A lone tryptophan sits at one end of a largely helical site on the target, a cytoplasmic protein from Bacillota. The rest of the site mixes acidic side chains with methionines and other nonpolar residues. The binder is an antibody Fv, numbered sequentially along each chain, and its residues are marked heavy or light. All structures and binding effects here are model predictions, not experimental findings.

Target: MLAKFKDLREQKKAYKECVKRSKALPNDYREVYNIASRYMLNFSTNDSSVINLFPEMLDMFEMGAAEGRDVLEIVGNDVMAFCDGLLEDVSAQTWTGKMRAKMNESIHKKLGR

Starting design: VH: QVQLQQSGAELVRPGASVTLSCKASGYAFTLQSIHWVKQTPVHGLEWIGTIFPRSGDAAYNQKFKGKAILTAGKSSSTAYMELRSLTSEDSAVYYCTGRFGPNYYWGQGTLVTVSA VL: DVVMTQTPLSLPVSLGDQASISCRSSQSLLLSNGLNNLHWYLQKPGQSPNLLIYKASNRISGVPDRFSGSGSGTDFTLKISRVEAEDLGVYFCSQDLGGMMTFGGGTKLEIK

The two are predicted to dock like this:
């Protein structure tokens, strides 16, 4: 409980820093980041697991921009597939994702299909 | 560009342990999971487990639980797999693979040969 | 565990032929977003697997348009409209629901 409150305050600070960092990106990187982060937030369900990916996305974007790379070289031409991959990885780690997989396996085993 | 560079071939005796490494470059290491896959002629491709570098958590195929231990070094951008109590059945090519965008990038594979 | 079953195990062809490979899963791979968590790989001799098709029907950049994927739920097909020598090797389907990967047994595409 206490760690949750401390984490929330740190998460708000980290989120505000992400907004500041995104505004410093070159235009094409910033537009892709804004679209990607907005899309991904649609799948956030009152926890910070999705928002906690944003600093690492920014690390990657800042590195790619500093190397002069095109943003689509960094995320691929299918930007939504990049986002979906991150969301699937978060889901695989979460209690809900692990629980759903085990429940489905148990049902199929019991039903023989 | 995204790369997964695996450690070199291993020739080991039964009963020993070996640690394989998989160094990632060209993306943020903690952003995506790293999977380990075993390949043999008899069983084909078998998923061993997944390391999630951000949390350090690992998920395992039940068949390999106790055989394989997956870890990650964030500062070195390297995933590790320890194979314990080696037998001839552990002789295989071992791959690491990681997701980046829609793609799965694969290491070049590490041949492990367990021989008396 | 999700079991992946490929047919055929061996597919002899002449260059220029159409090839068709089937993959069946023991559980539905259809996600809530309408995509199918099914992928196709080609492994050429002496190489690592290379992804060709992701989410059942989407070609990876650089994969020729003679490769197409189709299917939904539990039944999936990879088609090669005109086989070329560079297409020879072993094809695998895979799924990674819940972060747990499983692979089909492979289909060896080879010359008659």

## Variant 1

What does heavy Leu31Trp + Ser33Pro + Phe100Leu do to the starting design?

Prediction: It scores far below the start and has no reliable pose. Heavy Leu31 and Phe100 originally cover nonpolar target residues, including Met60, while heavy Ser33 hydrogen-bonds to target Asp89 through both side chain and backbone. Proline can donate neither bond, and tryptophan may be too bulky, but the effects cannot be separated.

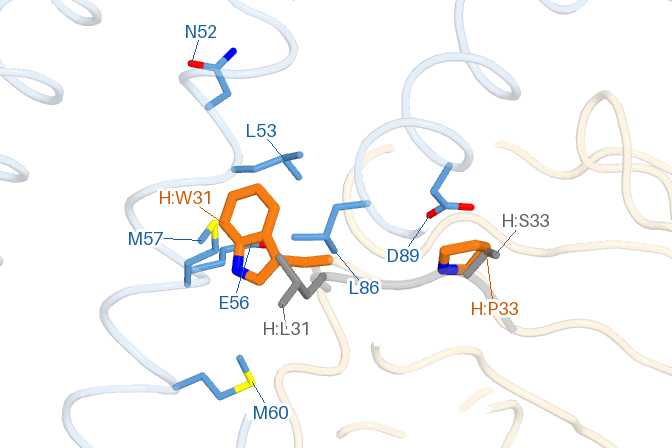
Heavy Leu31Trp + Ser33Pro overlaid on the earlier pose near target Glu56, Met60 and Asp89, with old side chains gray, new ones orange and target residues blue. In every panel, a dashed line is a polar contact in that particular model; the text counts only contacts that most of the models share.

## Variant 2

How does light Gly98Asn, in CDR-L3, fare?

Prediction: It scores above the start and is carried forward. Glycine only grazes target Ala92, whereas asparagine rests against target Trp95, as light Met100 now does too. Heavy Gln32 gains a hydrogen bond to the backbone of target Gly85, and heavy Phe100 reaches target Phe82. Covering the tryptophan's broad ring probably helps.

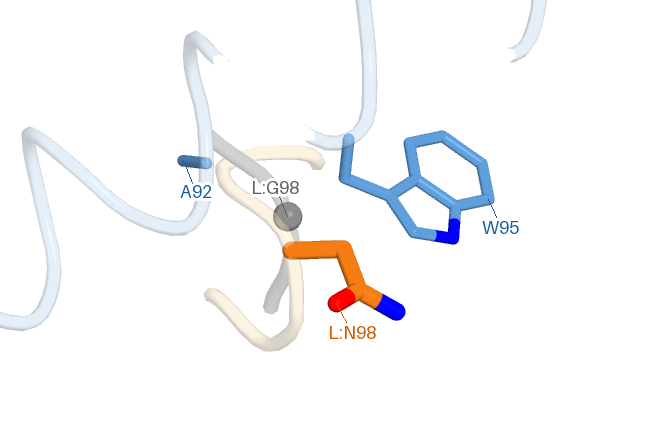
Light Gly98Asn beside target Ala92 and Trp95.

## Variant 3

What follows from heavy Leu31Tyr + Ala59Gln and light Asn33His?

Prediction: The variant falls far below the best design so far, without a dependable pose. Heavy Ala59 and light Asn33 hardly meet the target, but heavy Leu31 lies against target Glu56, Met60 and Leu86. A second large ring at this position suggests crowding, though neither ring is tested alone.

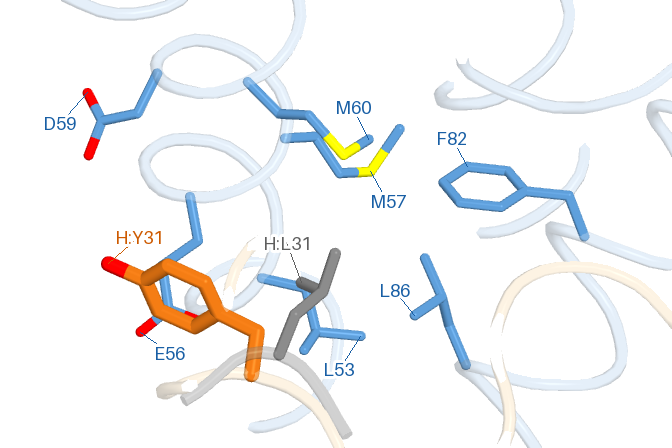
Heavy Leu31Tyr overlaid on the earlier pose near target Glu56, Met60 and Leu86.

## Variant 4

Where does heavy Ala28Phe + Gln32Met, in CDR-H1, land?

Prediction: It scores above the best design so far, and both edits stay. Phenylalanine covers target Met60, which alanine only brushes, and heavy Tyr27 gains contact with target Met60, Met63 and Gly64. Heavy Met32 gives up glutamine's contacts with target Gly85 and Leu86, and heavy Arg54 loses its salt bridge to target Glu56. The added nonpolar burial plausibly outweighs such losses, though credit belongs to the pair.

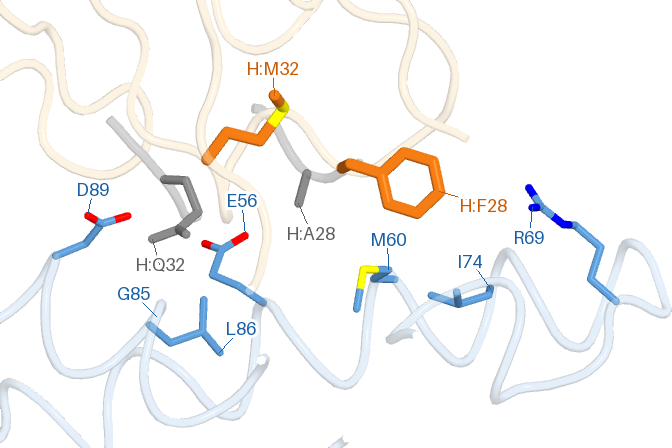
Heavy Ala28Phe + Gln32Met near target Met60, Gly85, Leu86 and Asp89.

## Variant 5

What is the effect of light Gly99Ser, in CDR-L3?

Prediction: It scores about level with the best design so far and is not kept. Where glycine skims target Ala92, serine hydrogen-bonds to target Asp89. Light Tyr54 also bonds to target Asp78, while heavy Arg99 stops packing against target Glu88. New hydrogen bonds may do little more than replace bonds to water.

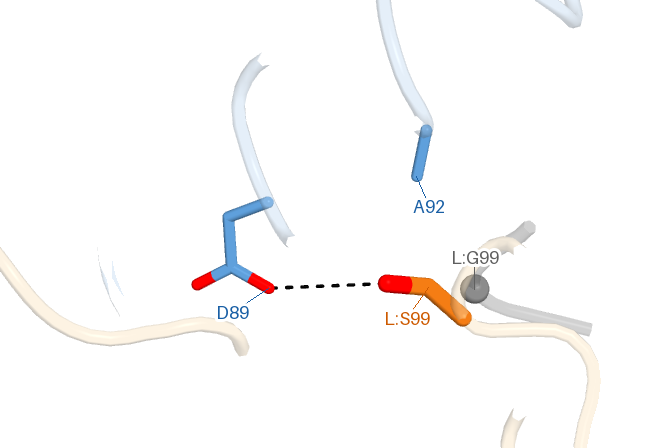
Light Gly99Ser beside target Asp89 and Ala92.

## Variant 6

How does heavy Gly101Leu, in CDR-H3, compare?

Prediction: It scores far below the best design so far. Glycine lightly touches target Ala81, Phe82 and Gly85, and leucine presses on Gly85. The shifts elsewhere match those in variant 5, so the contacts do not explain the drop. The loop may need glycine's small size or backbone freedom.

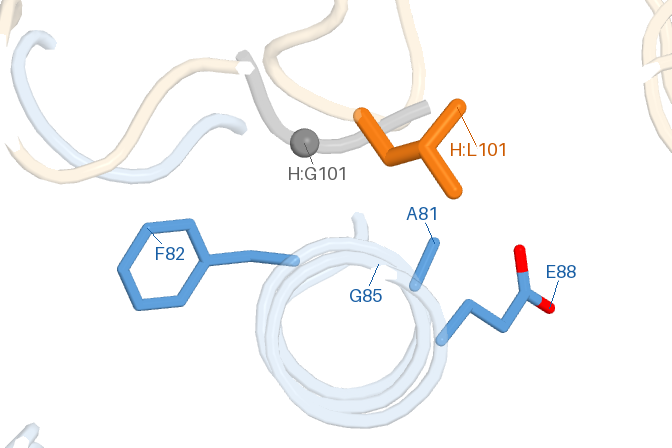
Heavy Gly101Leu facing target Ala81, Phe82 and Gly85.

## Variant 7

What happens with heavy Thr30Leu, in CDR-H1?

Prediction: The result is below the best design so far. Threonine hydrogen-bonds to target Glu56, while leucine can only lean against it. Heavy Tyr27 also loses its hydrogen bond to target Arg69. The carboxylate of Glu56 seems to prefer a hydroxyl partner.

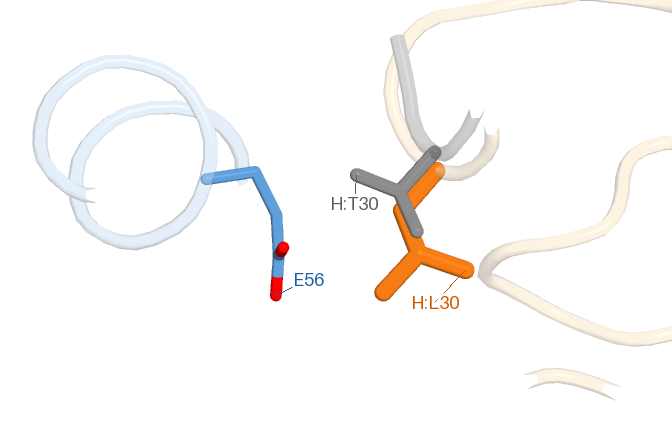
Heavy Thr30Leu beside target Glu56.

## Variant 8

What about light Gly99Arg?

Prediction: This variant scores far below the best design so far and yields no trustworthy pose. Glycine sits just within reach of target Ala92. Since serine is tolerated here, arginine may simply be too long, however suitable its charge looks beside target Glu88 and Asp89.

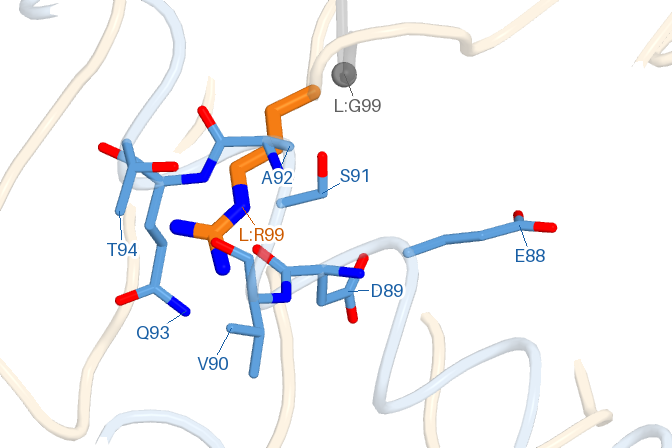
Light Gly99Arg overlaid on the earlier pose near target Glu88, Asp89 and Ala92.

## Variant 9

How do heavy Phe52Lys and light Lys55Tyr + Asn98Tyr fare together?

Prediction: They score far below the best design so far, and the pose is uncertain. The edits replace heavy Phe52 against target Asp89, Ala92 and Gln93, light Lys55 in its salt bridge to target Glu88, and light Asn98 against target Trp95. Tyrosine cannot supply the lost charge, but any of these changes could be responsible.

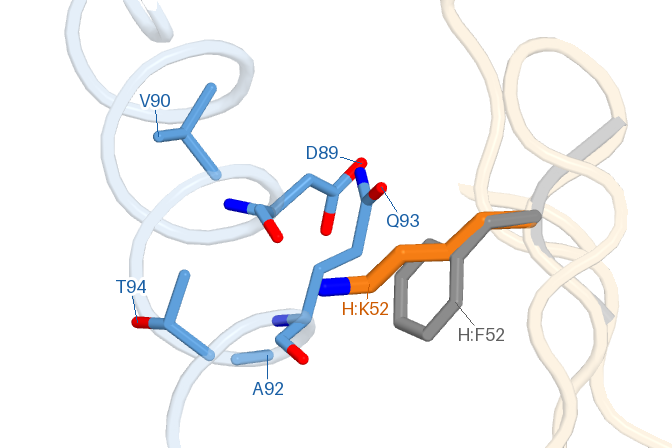
Heavy Phe52Lys overlaid on the earlier pose near target Asp89, Ala92 and Gln93.

## Variant 10

What comes of heavy Tyr27His + Gly101Leu and light Leu31Tyr?

Prediction: The combination ends up far below the best design so far, with no settled pose. Heavy Tyr27 spans target Met60, Met63 and Gly64 and hydrogen-bonds to target Glu67 and Arg69, a reach histidine may lack. Light Leu31 only grazes target Glu88. Heavy Gly101Leu is costly alone and could account for the drop.

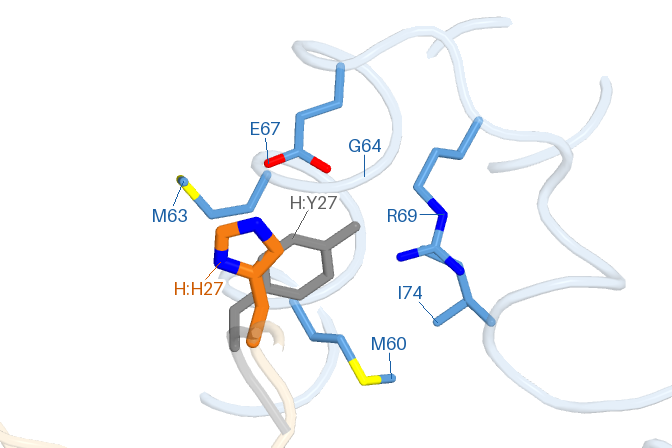
Heavy Tyr27His overlaid on the earlier pose near target Met60, Glu67 and Arg69.

## Variant 11

Where does heavy Tyr27Phe + Ser33Thr place?

Prediction: It scores below the best design so far. Phenylalanine keeps the nonpolar contacts and adds target Ile74, but cannot hydrogen-bond to target Glu67 or Arg69. Threonine preserves serine's bond to target Asp89, although heavy Phe52 loses contact with that residue. The missing tyrosine hydroxyl is the likelier cause, but it is not isolated.

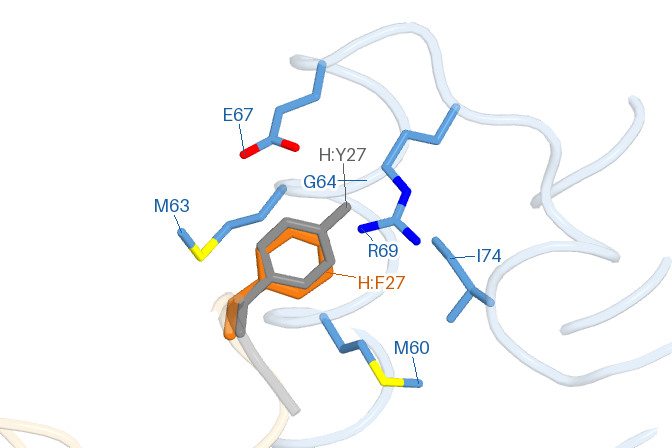
Heavy Tyr27Phe among target Met60, Met63, Glu67, Arg69 and Ile74.

## Variant 12

What do heavy Thr30Ser and light Leu35Lys + Met100Arg bring?

Prediction: Together they score above the best design so far, and all are carried forward. Serine keeps threonine's hydrogen bond to target Glu56, which gains a salt bridge from heavy framework Lys74. Light Arg100 lies against target Trp95, where methionine no longer holds a steady contact. Neither residue at light 35 steadily touches the target. Arginine suits an aromatic ring, and positive charge may suit this acidic site, but no edit can be credited alone.

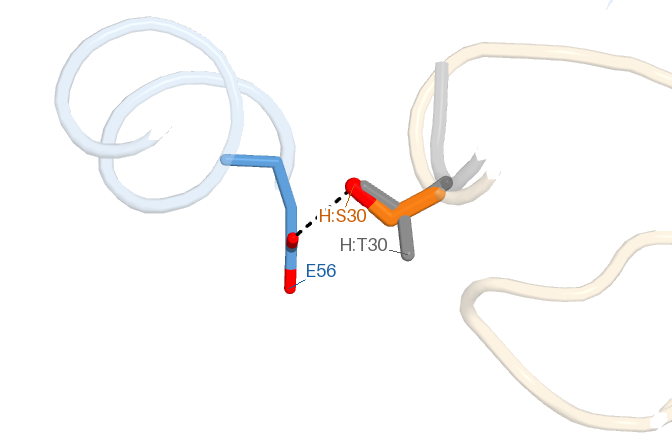
Heavy Thr30Ser beside target Glu56.

## Variant 13

How does heavy Phe52Thr + Gly101Tyr compare?

Prediction: The pair scores far below the best design so far and gives no credible pose. Threonine removes the ring lying on target Ala92 and Gln93, while tyrosine adds bulk where glycine skims target Ala81, Phe82 and Gly85. Crowding would fit variant 6, though either edit could contribute.

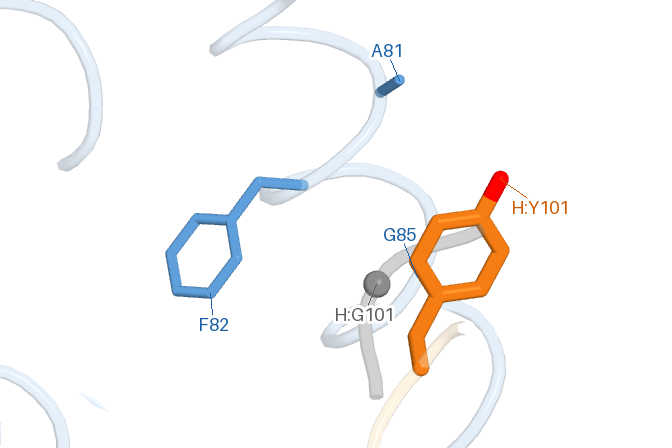
Heavy Gly101Tyr overlaid on the earlier pose near target Ala81, Phe82 and Gly85.

## Variant 14

What does heavy Arg99Asn, in CDR-H3, do?

Prediction: It lands far below the best design so far. Arginine forms salt bridges with target Glu88 and Asp89, whereas the short, neutral asparagine hardly reaches Asp89. Heavy Phe28 gains contact with target Ile74, and heavy Ser30 with target Glu56, but these apparently cannot replace the charge pairing.

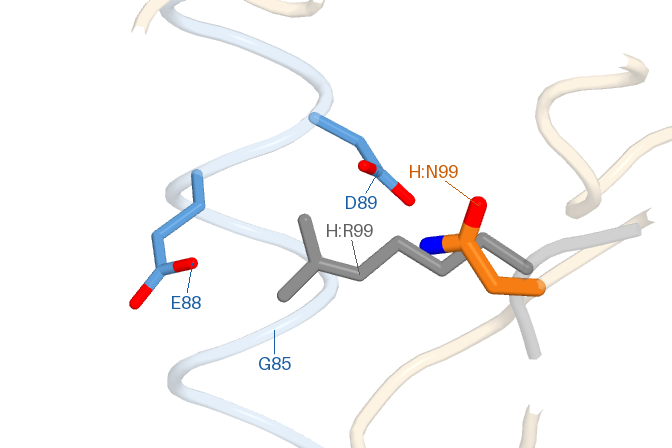
Heavy Arg99Asn near target Gly85, Glu88 and Asp89.

## What the target wants

Variant 12 is the overall best, combining heavy Ala28Phe + Thr30Ser + Gln32Met with light Leu35Lys + Gly98Asn + Met100Arg. It scores far above the start, and its predicted interface is moderately confident.

Final design: VH: QVQLQQSGAELVRPGASVTLSCKASGYFFSLMSIHWVKQTPVHGLEWIGTIFPRSGDAAYNQKFKGKAILTAGKSSSTAYMELRSLTSEDSAVYYCTGRFGPNYYWGQGTLVTVSA VL: DVVMTQTPLSLPVSLGDQASISCRSSQSLLLSNGKNNLHWYLQKPGQSPNLLIYKASNRISGVPDRFSGSGSGTDFTLKISRVEAEDLGVYFCSQDLNGRMTFGGGTKLEIK

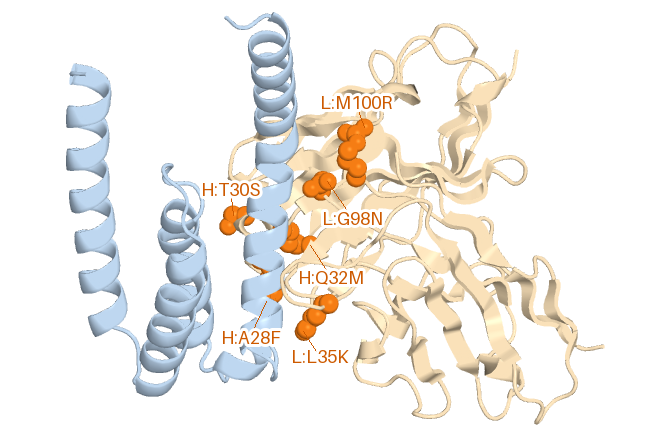
The final complex, with the target pale blue, the binder pale orange and side chains that differ from the start as orange spheres.

The predictions favor nonpolar cover around target Met60, supplied by heavy Tyr27, Phe28, Leu31 and Phe100, with the tyrosine hydroxyl reaching target Glu67 and Arg69. They favor positive charge at target Glu88 and Asp89, most clearly from heavy Arg99, with light Lys55 alongside. Small hydroxyl side chains at heavy 30 and 33 suit target Glu56 and Asp89. At the tryptophan end, heavy Phe52 covers target Ala92 and Gln93, while light Asn98 and Arg100 lie against target Trp95.

The predictions argue against bulk at heavy 101 or light 99, and against losing the hydroxyl at heavy 30 or the arginine at heavy 99. Large rings at heavy 31 and replacements for heavy Tyr27 or Phe52 also look unfavorable, though that evidence comes only from combined edits.